User: The target is a plasmid stabilization protein from Candidatus Roizmanbacteria.

Target sequence: MNYKLFYHPRSLKFLSKIERKTFLDLVEKIDNLIIIPWKIKQEIKKLPTAKNSYRLRVGKIRVVFEINHQNKIIYILDIDYRGNIY

Starting nanobody, numbered sequentially along the chain: QVQLVESGGGLVQTGDSLRLSCAASGRTSSIRAMGWFRQAPGKERELVAAITSRSGTTYYADFAKGRFTISRDNAKNMLYLRMSSLKPEDTAVYYCAALVIITSGPTREAIWYWGQGTQVTVSS

Co-folded model of the target and the binder:
Amino acid sequence: MNYKLFYHPRSLKFLSKIERKTFLDLVEKIDNLIIIPWKIKQEIKKLPTAKNSYRLRVGKIRVVFEINHQNKIIYILDIDYRGNIY
Amino acid sequence: QVQLVESGGGLVQTGDSLRLSCAASGRTSSIRAMGWFRQAPGKERELVAAITSRSGTTYYADFAKGRFTISRDNAKNMLYLRMSSLKPEDTAVYYCAALVIITSGPTREAIWYWGQGTQVTVSS
């Protein structure tokens, strides 16, 4: 049951700008998304805007992602600070 | 390129304690998380406990909370599961598992490595 993560270019851009410690913490939590069979709990909310769209909370940071179950791909669409998303 | 070998299983009585060990070898520096799974006859394999490599964050299935403790020794590349207050329903083959994540450009992919398992039997 192997899922893979795909980062949208805007998500990669956000990752390139943050401090190393914050980067390592964030990437660890995002990687947990592909450990679905391990049932590692994280703060995830389903979004009403699109089918299989979700938001992960990591401290002040929010990660928007979409799951394609057929192809087993989790697409990391956007990463931003809570205040900027509203 | 990760090998996992479990040990410590056996036959015990209800209420007993038991410690499982898992020796990891090979490219162990690439392991992102390790865990214990179990499978009873006629049932699906289920997570018991997991621990992440970088932060050491632990996760326990509901049936394991308060009775089982996962731990690791990074110097020895060992993963442990201490089980206490064992019950007949804990009877299963217990598997050590390791997750390696491969990065290729914008993608990251999980690869799972499994041990061969160790039998735990809890008599009433």

Reply: Every structure here is computed, and every outcome rests on a model's scoring of the interface, with no experiment to confirm it.

User: What does T57I do in the nanobody's CDR2?

Reply: It is inferior by the score, so the starting design remains the incumbent. The model cannot place the binder reliably with either threonine or isoleucine here, so no contact explains the difference.

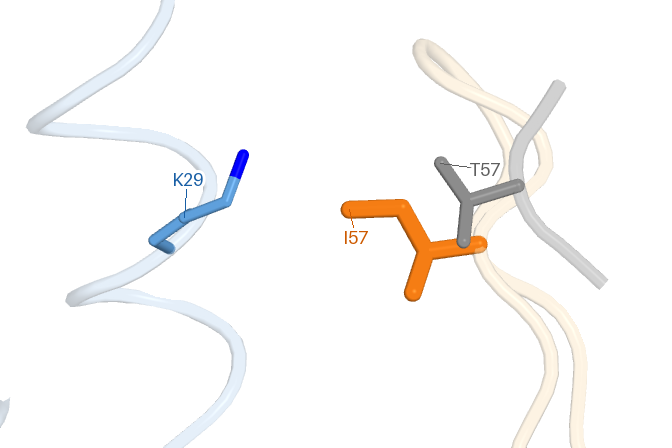
T57I near target Lys29, with the old side chain gray, the new one orange and target residues blue. The close-ups each come from a single predicted structure, whose polar contacts are dashed; a bond that most other predictions lack is treated as absent in the text.

User: And W112S, in CDR3?

Reply: The modelled interface improves, and this becomes the incumbent. The binder now has a credible placement, in which Ser112 only grazes target Asn2 and Trp38. Serine contributes so little directly that the gain may come from how the loop settles.

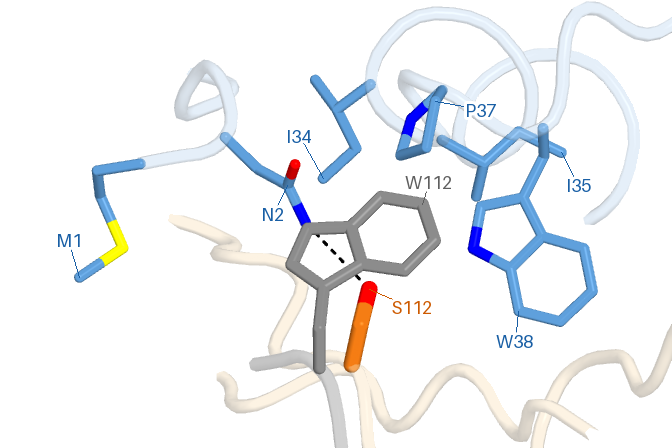
W112S with target Met1, Asn2, Ile34, Ile35, Pro37 and Trp38.

User: What about P106I+T107V, also in CDR3?

Reply: The pair is predicted to bind more weakly and is dropped. Binder Ile106 keeps proline's main-chain hydrogen bond with target Tyr7 but loses its packing against Phe6. Binder Val107 touches target Lys4, as threonine does, and adds Phe6. Changing which residue covers that aromatic ring may be costly, though the substitutions cannot be judged separately.

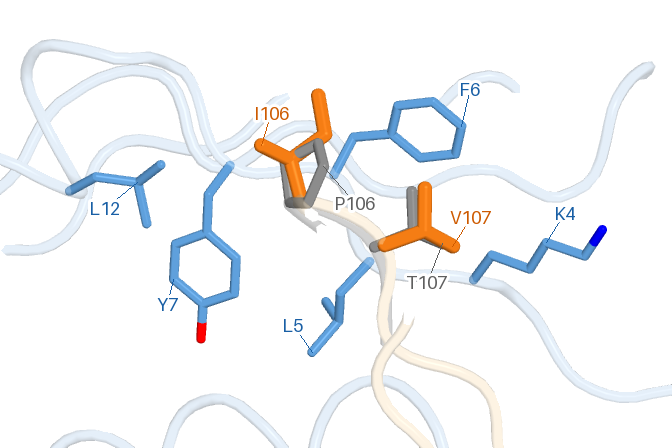
P106I+T107V beside target Lys4, Leu5, Phe6, Tyr7 and Leu12.

User: How does A110P fare?

Reply: It is predicted to be very harmful. In the incumbent, CDR3's Ala110 rests against target Ile34 and hydrogen-bonds through its backbone to Asn2. With proline, the binder has no dependable placement. Proline lacks an amide hydrogen and restricts the backbone, either of which could disrupt this stretch.

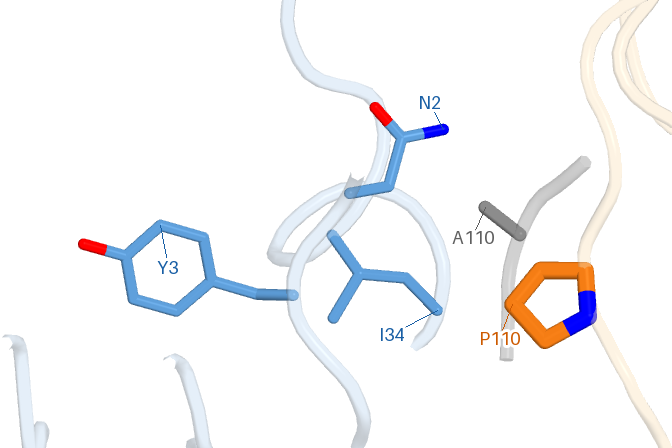
A110P laid onto the earlier design's pose, with target Asn2, Tyr3 and Ile34.

User: What happens with R108D?

Reply: The modelled interface deteriorates sharply. CDR3's Arg108 pairs its backbone with target Leu5, lies against Leu5 and Tyr7, and forms a salt bridge with Asp31. With aspartate, the model no longer settles on a complex. A short acid probably cannot cover that strand and would face a like charge at Asp31.

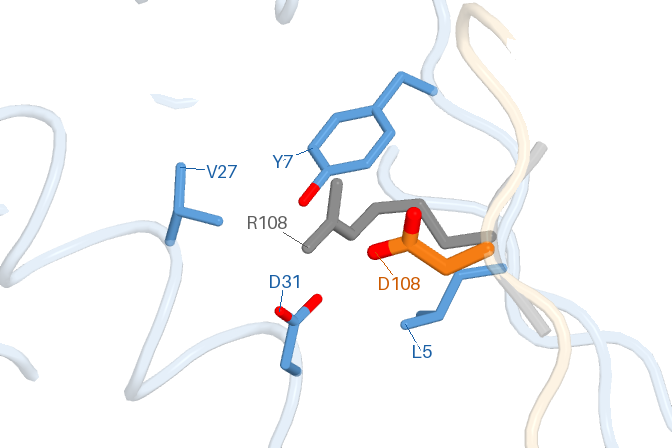
R108D with target Leu5, Tyr7, Val27 and Asp31.

User: How about T52I+L99A+P106N?

Reply: This combination is superior by the score and becomes the incumbent. In CDR2, Ile52 gives up threonine's hydrogen bond to target Glu28 but still leans against it. In CDR3, Ala99 keeps leucine's contact with target Ile35 and loses Trp38, while Asn106 preserves both the Phe6 packing and the main-chain bond with Tyr7.

Elsewhere, binder Arg54 and Asp62 gain salt bridges with target Glu28 and Lys41, respectively, and binder Ala110 reaches target Ile35. Binder Ser55 loses a backbone bond to Glu28, and binder Arg108 comes off Tyr7. The new charge pairs may help, but no single substitution can take the credit.

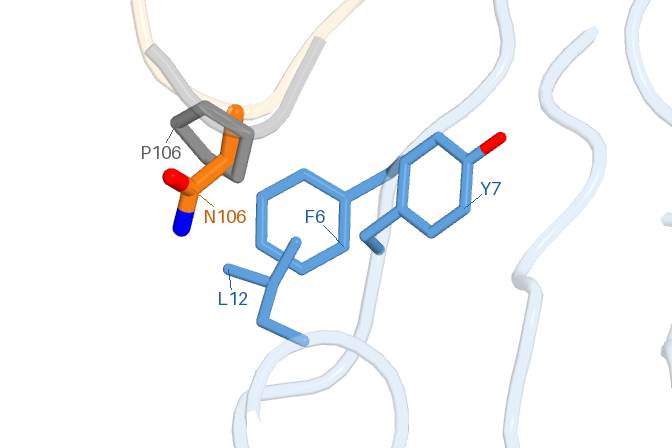
P106N beside target Phe6, Tyr7 and Leu12.

User: What comes of I101N+A110L in CDR3?

Reply: Predicted binding is much weaker. Binder Asn101 trades isoleucine's contact with target Ile35 for a hydrogen bond to Asp31. Binder Leu110 also leaves Ile35 and loses the bond to Asn2, instead pairing its backbone with target Tyr3 and touching Tyr3, Leu5 and Ile34. Contacts shift elsewhere too, with binder Arg54 leaving target Leu24. Uncovering the nonpolar Ile35 plausibly costs more than the new contacts return.

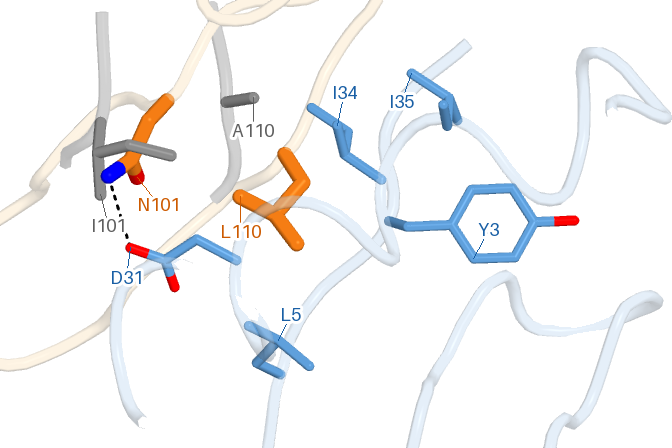
I101N+A110L with target Tyr3, Leu5, Asp31, Ile34 and Ile35.

User: And R32K+I52T+N106I?

Reply: The result is far inferior by the score, and the binder's placement becomes uncertain. In the incumbent, CDR1's Arg32 forms a salt bridge with target Asp31 and lies against Ile35, binder Ile52 meets target Glu28, and binder Asn106 engages target Phe6 and Tyr7. Lysine keeps arginine's charge, though not its flat tip. Isoleucine at 106 also features in an earlier setback, making it a suspect, but its effect is not isolated.

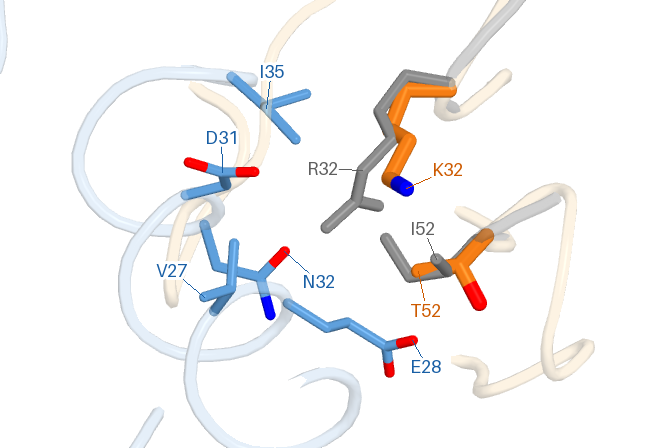
R32K+I52T laid onto the earlier design's pose, with target Val27, Glu28, Asp31, Asn32 and Ile35.

User: What does S55I+T57H+A110S do?

Reply: It is predicted to be harmful. In CDR2, Ile55 replaces serine's hydrogen bond to target Glu28 with simple packing, and His57 only brushes Glu28 and Lys29. Binder Ser110 retains target Asn2 and Ile34 but loses Ile35. Binder Arg54 also loses its salt bridge with target Asp25, and binder Tyr59 its hydrogen bond to target Asn32. Weaker polar pairing along this helix is a likely contributor.

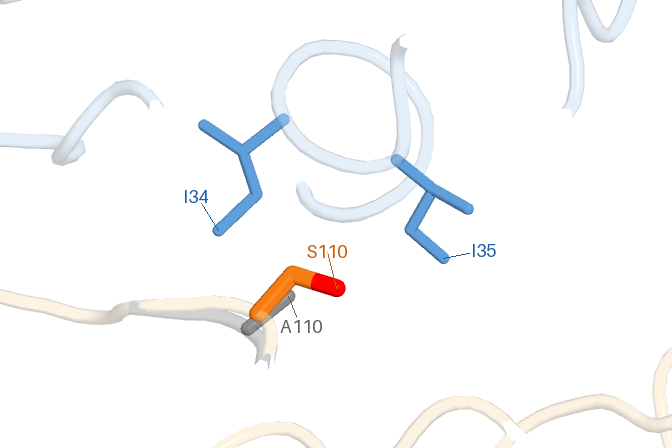
A110S beside target Ile34 and Ile35.

User: What about T57I+T107V?

Reply: Together they are predicted to bind more tightly, and both are carried forward. Binder Ile57 makes only glancing contact with target Glu28 and Lys29. Binder Val107 covers target Lys4 as well as Phe6, where threonine now reaches just Phe6. Valine has threonine's shape without the hydroxyl, which may suit the ring and lysine's hydrocarbon stem.

The gain comes despite binder Phe37, Asp62 and Ala110 losing target Pro37, Lys41 and Ile35, respectively. Both substitutions appear in earlier setbacks, so the surrounding sequence seems to matter.

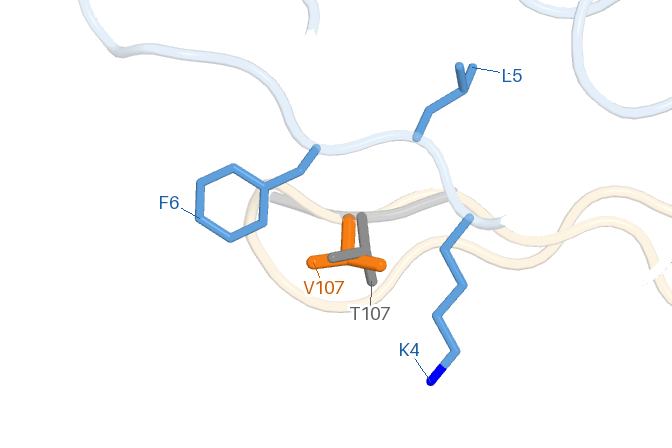
T107V with target Lys4, Leu5 and Phe6.

User: How does R54G+N106A turn out?

Reply: The modelled interface deteriorates badly. CDR2's Arg54 lies against target Leu24 and forms salt bridges with Asp25 and Glu28, whereas glycine hardly reaches Glu28. Binder Asn106 touches target Phe6 and hydrogen-bonds to the Tyr7 backbone through both main chain and side chain, whereas alanine only skims that strand. Binder Ala33 and Ala50 pick up target Trp38, which apparently cannot make up for weakening both anchors.

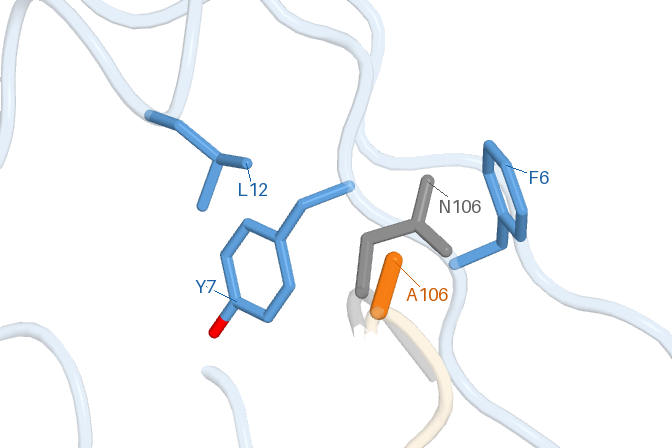
N106A beside target Phe6, Tyr7 and Leu12.

User: And V107I+A110G?

Reply: This pair is markedly inferior by the score. Binder Ile107 touches the same target residues as valine, Lys4 and Phe6. Binder Gly110 gains a main-chain bond with target Tyr3 but gives up Ile34, and binder Tyr59 loses its bond to target Asn32. Losing alanine's methyl and loosening the loop could explain this, although the bulkier isoleucine may contribute.

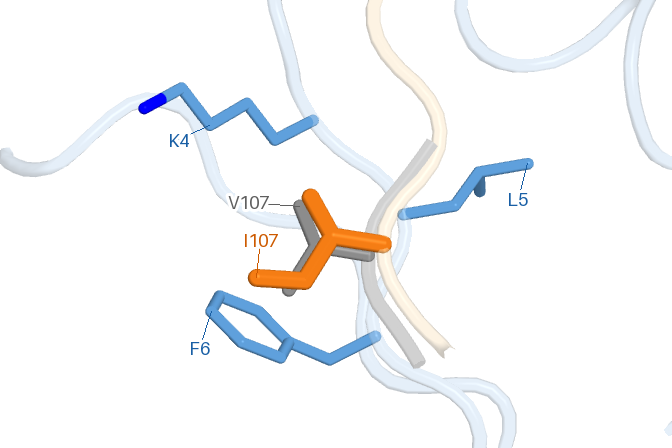
V107I with target Lys4, Leu5 and Phe6.

User: What is the effect of E109V?

Reply: Binding is predicted to be far weaker. CDR3's Glu109 rests against target Lys4, and with valine the model cannot position the binder convincingly. A long acidic side chain may complement that lysine better than a short, branched one, although no salt bridge is modelled between them.

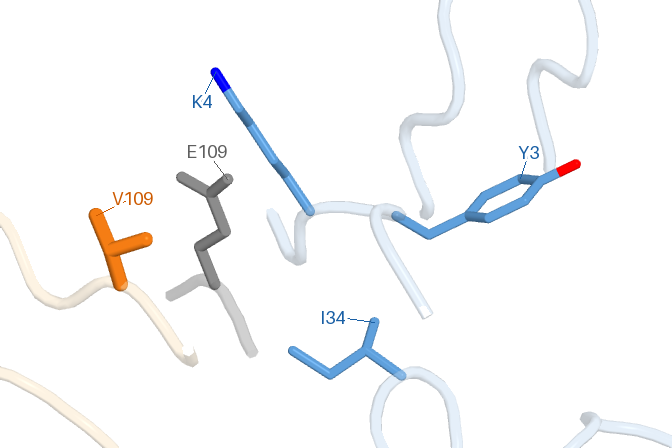
E109V laid onto the earlier design's pose, with target Tyr3, Lys4 and Ile34.

User: What does S112W, restoring the starting residue, do?

Reply: It is predicted to be helpful and gives a new incumbent. Binder Ser112 scarcely touches target Met1, while tryptophan settles against Ile35. Binder Ala99 and Ala110 lose target Ile35 and Ile34, respectively, but the broad ring may cover this nonpolar patch better. Since removing tryptophan improves the starting design, its value seems to depend on the intervening substitutions.

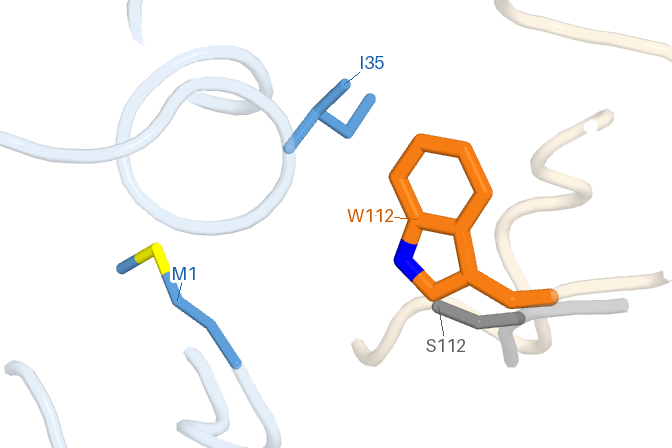
S112W with target Met1 and Ile35.

User: How about Y59I in CDR2?

Reply: The modelled interface deteriorates severely. Binder Tyr59 hydrogen-bonds to target Lys29 and Asn32 while lying against Ile36 and Ile40. Isoleucine keeps Ile40 and adds Lys39, but has no hydroxyl for those bonds. Although binder Trp112 gains target Ile36, binder Arg32 loses Ile35, and framework Leu47 loses target Pro37 and Ile40. Tyrosine's combination of ring and polar tip probably steadies this whole side.

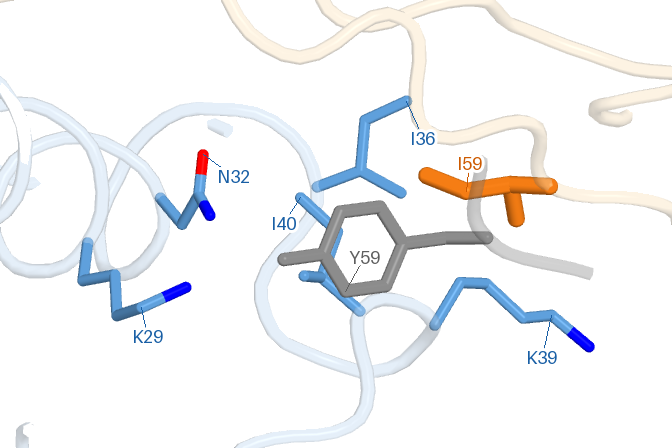
Y59I with target Lys29, Asn32, Ile36, Lys39 and Ile40.

User: And R54H+S55N+Y59K?

Reply: These CDR2 substitutions are predicted to be very harmful. Binder His54 touches target Glu28 but lacks arginine's salt bridges and its Leu24 contact. Binder Asn55 loses serine's bond to Glu28 and finds no lasting partner. Binder Lys59 merely grazes target Trp38, and framework Leu47 shifts from target Pro37 and Ile40 to Trp38. The loop seems to lose its hold on the helix, with the blame hard to divide.

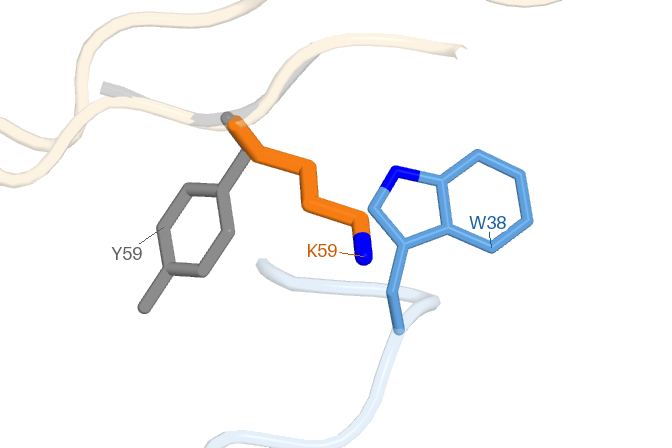
Y59K near target Trp38, with the old binder laid onto the new pose.

User: What happens with R32H+I52T+I57T?

Reply: The combination is predicted to be harmless, scoring about the same, so the incumbent stays. Binder His32 loses arginine's salt bridge and only brushes target Asp31 and Ile35, while binder Ala99 regains Ile35. Binder Thr52 and Thr57 contact the helix much as the isoleucines do. These positions appear tolerant, though offsetting effects are possible.

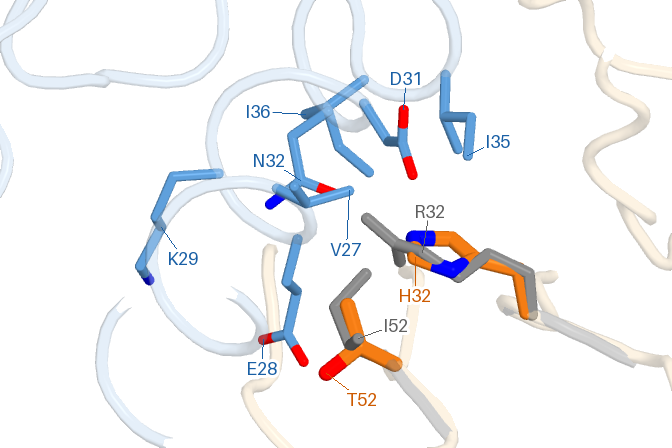
R32H+I52T with target Val27, Glu28, Lys29, Asp31, Asn32, Ile35 and Ile36.

User: Which design comes out best, and what does this target want?

Reply: The best is the incumbent from the S112W step, carrying T52I+T57I+L99A+P106N+T107V relative to the start. It is far superior to the starting design by the score, and its interface is predicted with confidence.

Its sequence: QVQLVESGGGLVQTGDSLRLSCAASGRTSSIRAMGWFRQAPGKERELVAAIISRSGITYYADFAKGRFTISRDNAKNMLYLRMSSLKPEDTAVYYCAAAVIITSGNVREAIWYWGQGTQVTVSS

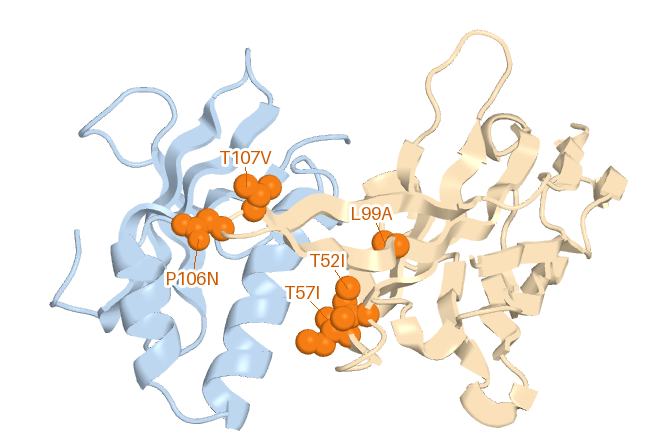
The whole final complex, with the target pale blue, the binder pale orange and side chains that differ from the start as orange spheres.

Along the target strand from Lys4 to Tyr7, the predictions favor a CDR3 that pairs backbone to backbone, with asparagine at 106, valine at 107, arginine at 108 reaching target Asp31, and glutamate at 109 beside target Lys4. On the acidic helix, they favor binder Arg54 against target Asp25 and Glu28, with a small hydrogen-bonding residue at binder position 55.

Around target Ile34 and Ile35, they favor nonpolar cover from binder Ile101 and, once the rest is in place, Trp112. Binder position 59 does best with tyrosine, which serves target Lys29 and Asn32 as well as Ile36 and Ile40, alongside framework Leu47. Binder positions 32, 52 and 57 look more forgiving.

The clearest things to avoid, each strongly disfavored on its own, are aspartate at 108, valine at 109, proline at 110 and isoleucine at 59. The predictions also lean against shortening Arg54, placing isoleucine or alanine at 106, and otherwise replacing Ala110, though that evidence comes from combined substitutions.